# Design review of a minibinder against a PucR family regulator

A loop asparagine, polar beside a stretch of hydrophobic helix surface, marks the site on this target, a PucR family transcriptional regulator from Priestia megaterium.

Target sequence, possibly a single domain of the protein: MLLRQSAGFQENHDLLYHYEKLKEYDKKKELIETLTVYIEENGEGSTAAKKLFIHRNTLSYRLDRIQSITGKDPRKVKDLLELYVALLLSKIS

Starting binder, 77 residues with two helices facing the target: SSSSSSSSEELRKLKRKLAILKEAIKEAEKLGKKIVDYFSKEDGDENPEEYDEIVEDVVEKLQKIADKIEKQIKELS

Here is the predicted structure of the unmutated complex.
């Protein structure tokens, strides 16, 4: 399915690919909106859930979905920042 | 708008991409620090230097992309 290079410095290209997969899957933009608000709230789940008008369990489920699709756990700071980079790069594509 | 010169259109696209990317770098630096600060507090500030490096790595990756675009602009100018 995917052609994978053994060279490790195409990380931004691979992440943008997985982010675009998230966009394709997420037709109602529910997961993208959740990720965007979660980033805006600095990764703080309680304030993100409140701003989205959802229960914390629903937020947790959506973050799990994002992880399943992208391979990146939004609850880990490095992964969240990589997702943030992908979001920013998608604006220039 | 397109013109009869493909180099002129390509230059305009590159300049637009560079402007957007430069604003993205500023945003990533500011919001990235807030994100890292939050996670550092949740971790009890055990390894604060590791968190500082993460933001720098993100900014460096974006800056490398910006540098490539700047080079392409100079070559077309």
């Amino acid at each position: 399915m995917l052609l994978r290079q053994s060279a490790g410095f195409q990380e931004n290209h691979d992440l943008l690919y997985h982010y675009e997969k998230l966009k394709e899957y997420d037709k109602k933009k529910e997961l993208i909106e959740t990720l965007t608000v979660y980033i805006e709230e600095n990764g703080e789940g309680s304030t993100a859930a409140k701003k989205l008008f959802i229960h914390r369990n629903t937020l947790s489920y959506r973050l799990d979905r994002i992880q399943s699709i992208t391979g990146k756990d939004p609850r880990k700071v490095k992964d969240l920042l990589e997702l943030y980079v992908a979001l920013l790069l998608s604006k220039i594509s | 708008s397109s013109s009869s010169s493909s180099s002129s259109e390509e230059l305009r696209k590159l300049k637009r991409k560079l402007a957007i990317l430069k604003e993205a770098i500023k945003e990533a630096e500011k919001l990235g620090k807030k994100i890292v600060d939050y996670f550092s507090k949740e971790d009890g500030d055990e390894n604060p230097e590791e968190y500082d490096e993460i933001v720098e790595d993100v900014v460096e990756k974006l800056q490398k992309i910006a540098d490539k675009i700047e080079k392409q602009i100079k070559e077309l100018s």

Every structure and binding effect here is inferred by computation rather than observed. All mutations are in the binder, and each mutant is built on and compared with the best design so far.

1. If K34Y and I54W are made, binding is predicted to be severely compromised. Binder Lys34, on the first helix, grazes target Asn42, while Ile54, on the second, rests against target Leu81. The mutant has no reliable pose. Either aromatic ring may be hard to accommodate, but their effects cannot be separated.

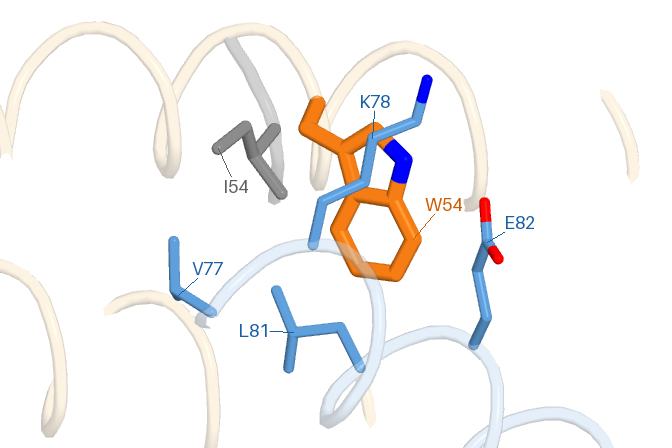
I54W laid onto the earlier pose near target Val77, Lys78, Leu81 and Glu82, with the old side chain gray, the new one orange and target residues blue. In every panel, a dashed line is a polar contact in that particular model; the discussion ignores those that don't recur across predictions.

2. In the I35V and L62V mutant, the modelled interaction is greatly weakened. Binder Ile35 ordinarily meets target Asn42 and Leu81, and binder Leu62 meets target Leu89. Valine shortens both side chains, possibly loosening the packing, although the resulting placement is too uncertain to confirm this.

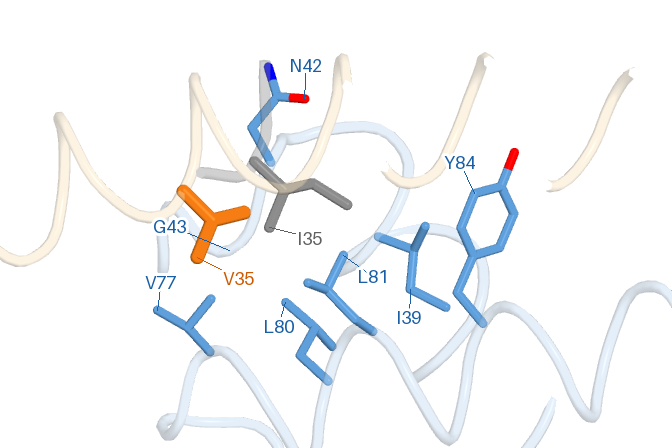
I35V among target Ile39, Asn42, Leu80 and Leu81.

3. L21R with L31I, placed in the starting design, shifts predicted binding very unfavorably. Binder Leu21 originally brushes target Ile92, and binder Leu31 lies against target Ile39 and Tyr84. Added charge near a hydrophobic residue or altered branching could be responsible, but no dependable complex emerges to distinguish them.

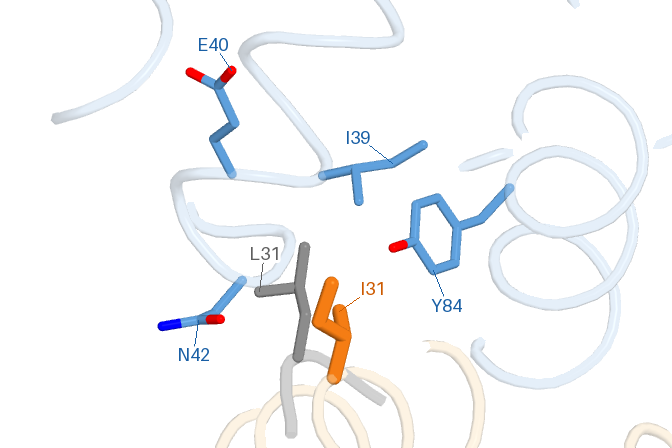
L31I beside target Ile39, Glu40, Asn42 and Tyr84.

4. For K34Y with F39V, the prediction is sharply reduced binding. Before mutation, binder Phe39 nestles among target Gly43, Arg75, Lys76, Val77 and Leu80; afterwards the binder has no settled position. K34Y also appears in mutant 1, which casts suspicion on tyrosine beside target Asn42 without isolating it.

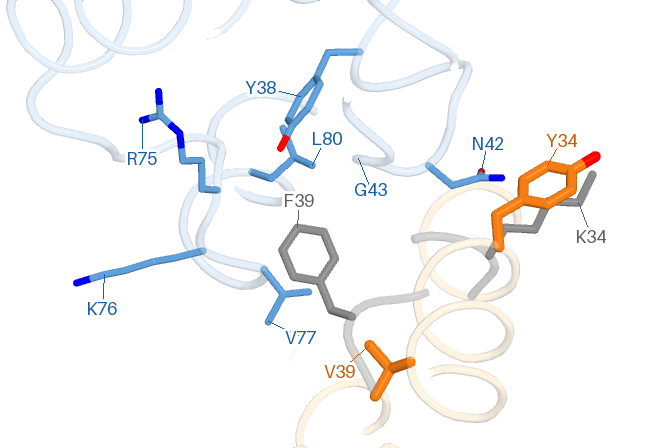
F39V and K34Y laid onto the earlier pose near target Asn42, Gly43, Arg75 and Val77.

5. Y38A with Y51V renders the binder far less potent in the model. Binder Tyr38 covers the target loop from Asn42 to Glu44, and binder Tyr51 leans on target Val77. Removing both rings plausibly sacrifices too much contact surface, and the mutant cannot be placed with confidence.

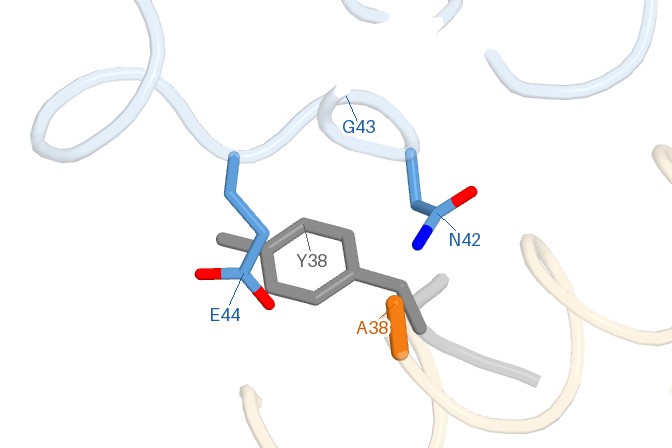
Y38A facing target Asn42, Gly43 and Glu44.

6. If I35V and V36M are introduced, binding is expected to suffer badly. Binder Val36 only skims target Val77 and Leu81, and the mutant's contacts are unresolved. The recurrence of I35V from mutant 2 suggests that valine is too short to pack well against target Asn42 and Leu81, though methionine may contribute.

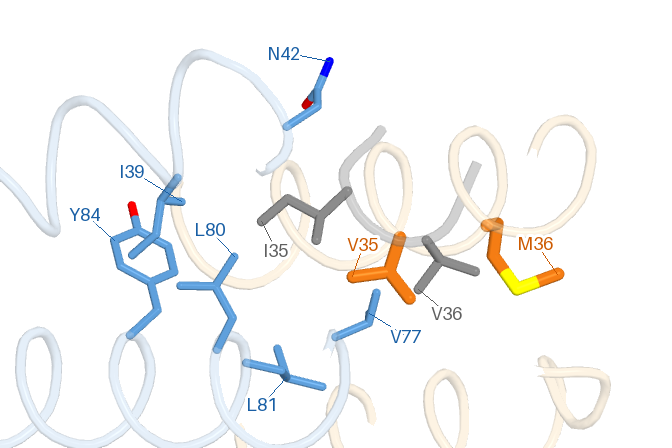
I35V and V36M near target Asn42, Val77, Leu80 and Leu81.

7. In the E27K and L31Q mutant, the predicted interaction is greatly strengthened. Binder Gln31 retains leucine's contact with target Tyr84 and adds hydrogen bonds to target Asn42 and the Ile39 backbone. Its amide can satisfy polar groups that leucine cannot, a likely source of the gain. Binder Glu27 only grazes target Tyr84 and Leu88, and its lysine replacement approaches the like charge of target Lys91, which offers no obvious benefit. Neither mutation is tested alone, and both carry forward into the best design so far.

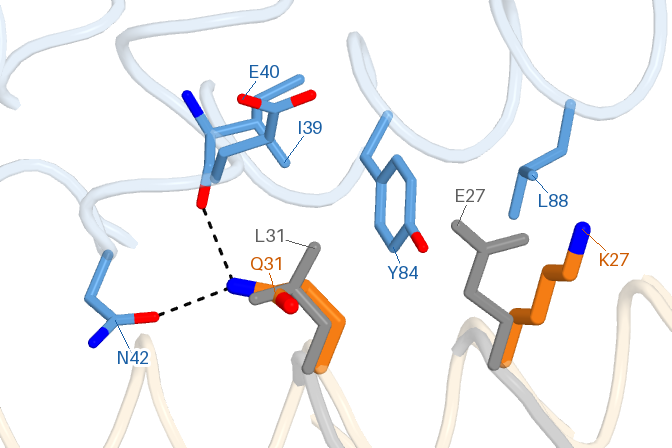
L31Q and E27K beside target Ile39, Asn42, Tyr84 and Leu88.

8. K34Q with I35Q, placed in the best design so far, shifts computed binding steeply downward. Binder Lys34 has little contact, whereas Ile35 sits against target Asn42, Leu80 and Leu81. A polar amide probably suits those leucines poorly, although there is no trustworthy pose to inspect.

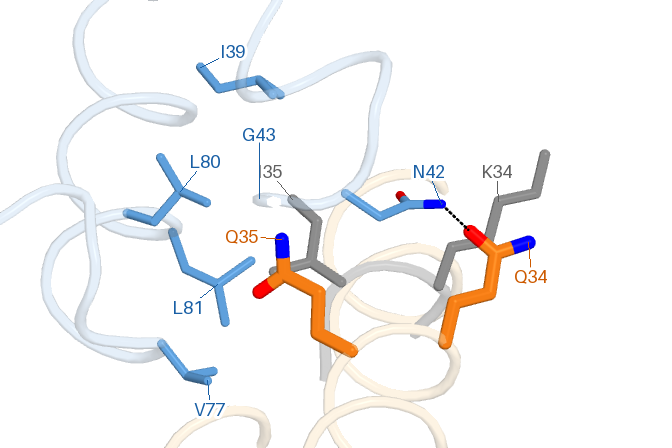
I35Q and K34Q near target Asn42, Leu80 and Leu81.

9. For F39A with E60S, the prediction is essentially unchanged binding, and neither is kept. Binder Ala39 retains only a faint touch on target Val77, while position 60 stays off the interface. Elsewhere, binder Val58 gains contact with target Glu82 and binder Ile54 loses target Leu81. The phenylalanine ring appears more dispensable than its extensive contacts suggest.

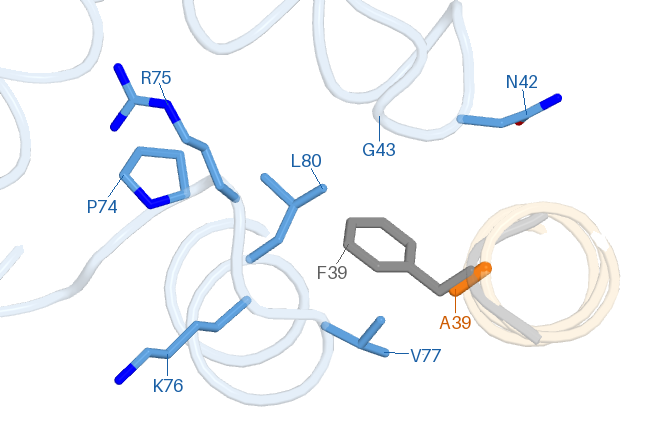
F39A among target Gly43, Arg75, Lys76, Val77 and Leu80.

10. I20Q with V58L renders the binder more potent in the model. The partners stay the same: target Ile92 for binder position 20, and target Leu81 and Val85 for position 58. Leucine's longer reach may fill that hydrophobic patch better, but the contacts do not settle the credit. Both mutations carry forward.

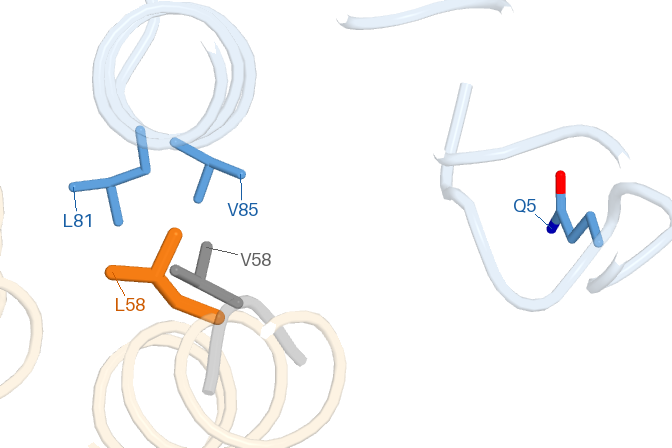
V58L near target Gln5, Leu81 and Val85.

11. If G32R and K34S are made, predicted binding is heavily compromised. Binder Gly32 and Lys34 make only glancing contact with target Leu81 and Asn42, respectively. Arginine may crowd a space that glycine fits, but the mutant yields no convincing arrangement in which to check this.

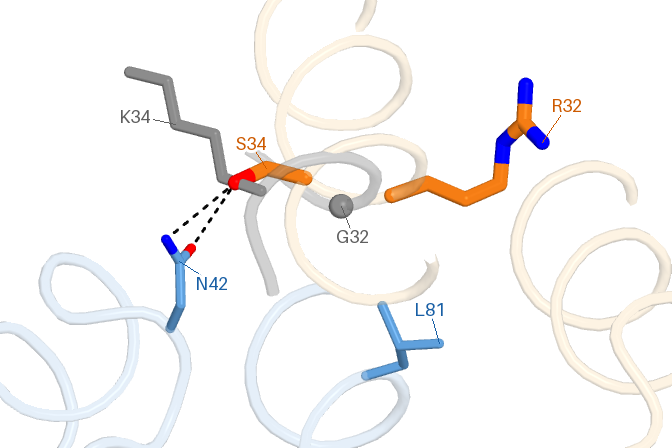
K34S and G32R beside target Asn42 and Leu81.

12. In the K34M and L62A mutant, the modelled interaction is weakened. Binder Met34 brushes target Asn42 much as lysine does, but Ala62 gives up leucine's packing against target Val85 and Leu89. The backbone hydrogen bond linking binder Lys27 to target Tyr84 also disappears. Lost hydrophobic reach at position 62 is the likelier cause, consistent with mutant 2.

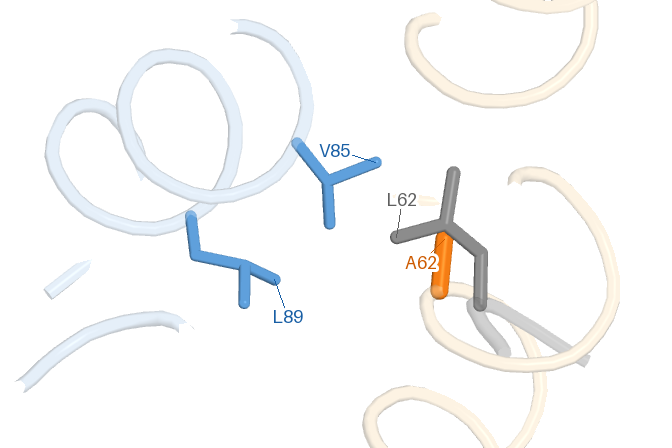
L62A opposite target Val85 and Leu89.

13. I35L with E50Q, placed in the best design so far, leaves predicted binding about where it is, and the pair is not adopted. Binder Leu35 keeps target Asn42 and Leu81 and also reaches Leu80, while position 50 makes no lasting contact. Binder Lys27 again loses its bond to target Tyr84, so that bond seems inessential. Position 35 apparently accepts another hydrophobic side chain of equal size.

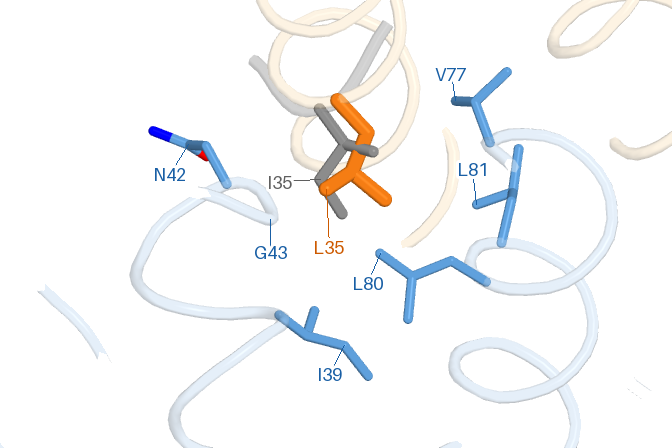
I35L among target Asn42, Leu80 and Leu81.

14. For Q31E with F39R, the prediction is reduced binding. Binder Glu31 still meets target Tyr84 but loses the hydrogen bonds to target Ile39 and Asn42, plausibly because a carboxylate lacks glutamine's donor group. Binder Arg39 bonds to the target Arg75 backbone and touches Val77, yet surrenders most of the ring's packing. Binder Lys27 loses its bond to target Tyr84, and binder Tyr38 its contact with target Gly43. Either mutation could account for the decline.

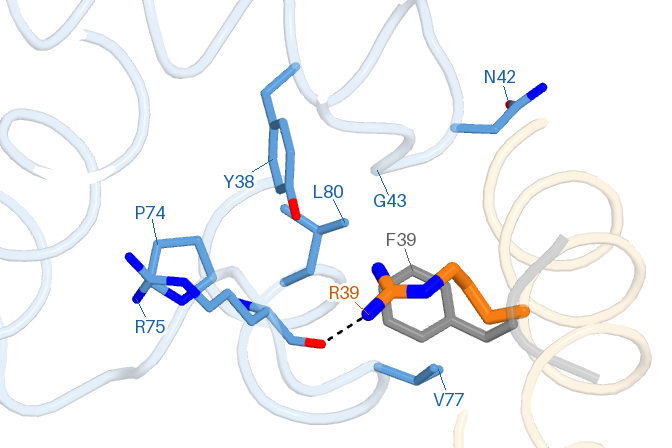
F39R near target Gly43, Arg75, Val77 and Leu80.

15. A24L with F39E renders the binder less potent by prediction. Binder Leu24 turns alanine's light contact into packing against target Leu88, Leu89 and Ile92, and binder Ile35 gains target Leu80. However, binder Glu39 holds only target Val77, and binder Tyr38 loses target Gly43. Since alanine is tolerated at position 39, added charge is a more plausible problem than the missing ring.

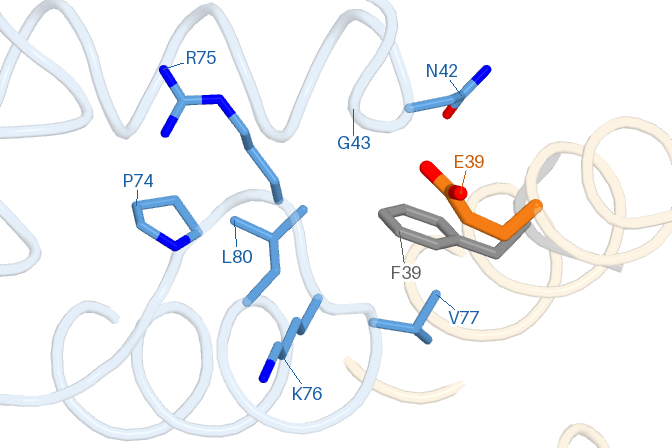
F39E among target Gly43, Arg75, Lys76 and Val77.

16. If A24M and L58I are made, binding is expected to be largely untouched, and neither is retained. Binder Met24 reaches target Leu88, Lys91 and Ile92, while Ile58 keeps leucine's partners, target Leu81 and Val85. The added packing may be offset by binder Gln20 losing target Ile92 and binder Lys27 losing its bond to target Tyr84.

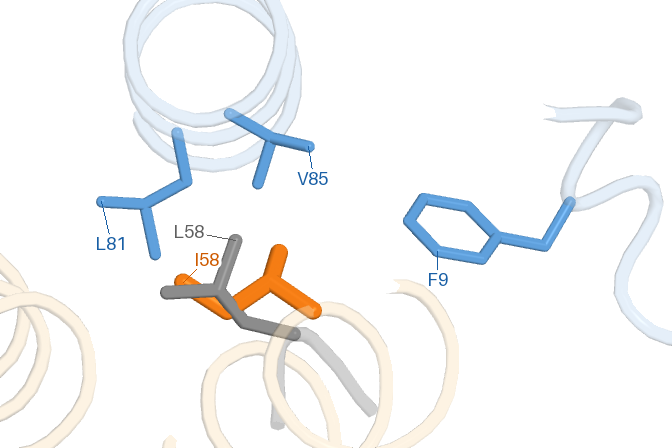
L58I near target Phe9, Leu81 and Val85.

17. In the E42R and L58W mutant, the computed interaction is strengthened. Binder Glu42 has no stable partner, whereas arginine donates a hydrogen bond to the target Arg75 backbone. Binder Trp58 keeps target Val85 and trades Leu81 for Leu15 and Glu82, its broad ring spanning separate target helices. Either change could supply the gain, and both carry forward.

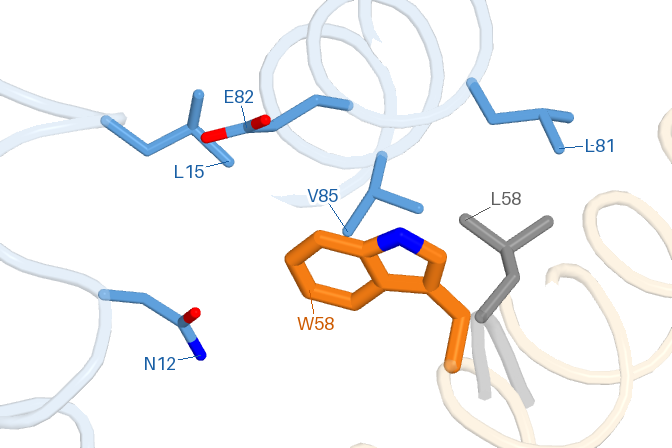
L58W among target Asn12, Leu15, Leu81, Glu82 and Val85.

18. S3E with K15R, placed in the best design so far, leaves modelled binding much as it is. Neither binder position engages the target steadily before or after mutation, which probably explains the indifference. The pair is set aside.

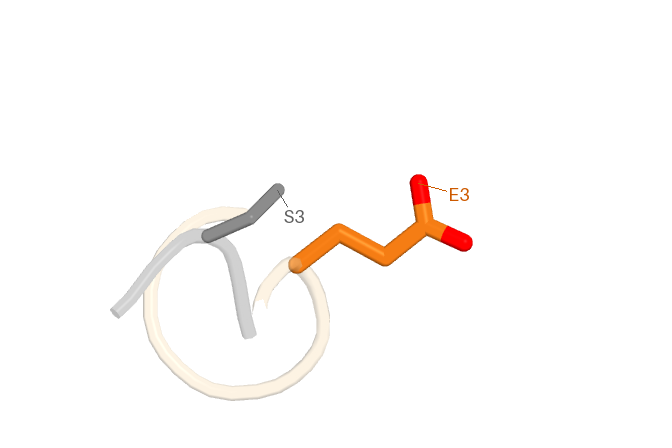
S3E, with no target residue close enough to draw.

19. For N47D with K68S, the prediction is no appreciable change in binding. Binder position 47 lies in a loop without a steady target partner, and Ser68 loses only lysine's marginal contact with target Gly8. Neither mutation is kept.

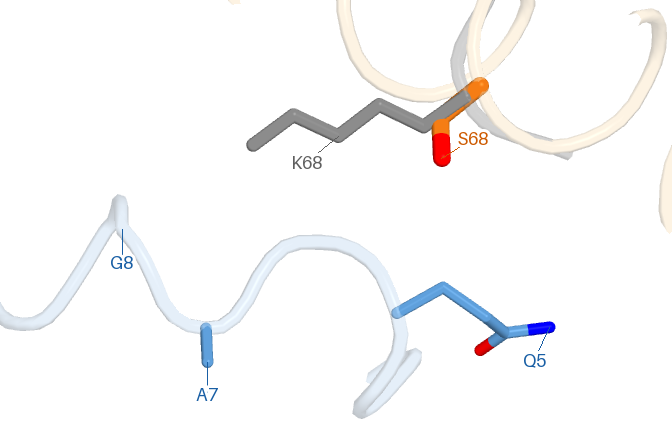
K68S near target Gln5, Ala7 and Gly8.

The best design overall is mutant 17, which is predicted to bind far better than the start. It carries I20Q, E27K, L31Q, E42R and V58W, the last reached by way of leucine.

Final sequence: SSSSSSSSEELRKLKRKLAQLKEAIKKAEKQGKKIVDYFSKRDGDENPEEYDEIVEDWVEKLQKIADKIEKQIKELS

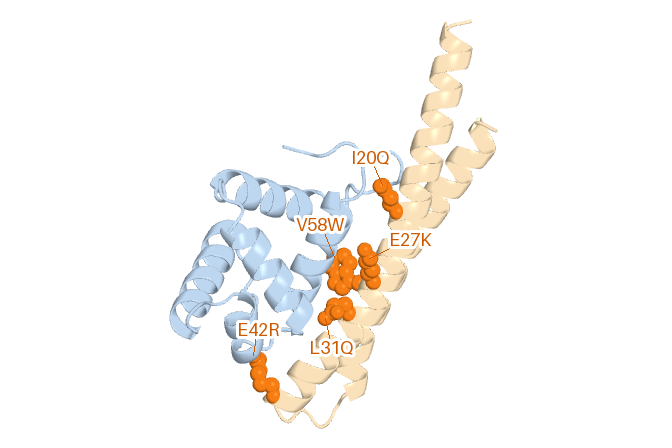
The final complex, with the target pale blue, the binder pale orange and side chains that differ from the start as orange spheres.

The predictions favor a binder that combines hydrophobic packing on the target's helices with hydrogen bonds in and beside its loops, though paired mutations make each positional preference an inference. Glutamine is favored at binder position 31, facing target Asn42 and the Ile39 backbone, and arginine at 42, reaching the target Arg75 backbone. The preferred packing uses isoleucine or leucine at binder position 35 against target Leu81, tryptophan at 58 across target Leu15, Glu82 and Val85, and leucine at 62 against target Val85 and Leu89. Binder Tyr38, Tyr51 and Ile54 are worth retaining, while the salt bridge from binder Lys61 to target Glu11 remains unprobed.

Within the binder, the predictions disfavor valine or glutamine at 35, shorter side chains at 62, glutamate at 31 and removal of both interface tyrosines. Position 39 accepts phenylalanine or alanine but appears to dislike either charge. Bulky replacements at 32 and 54 warrant caution, as does replacing Lys34: despite its slight contact, every mutant that alters it is predicted to bind less well.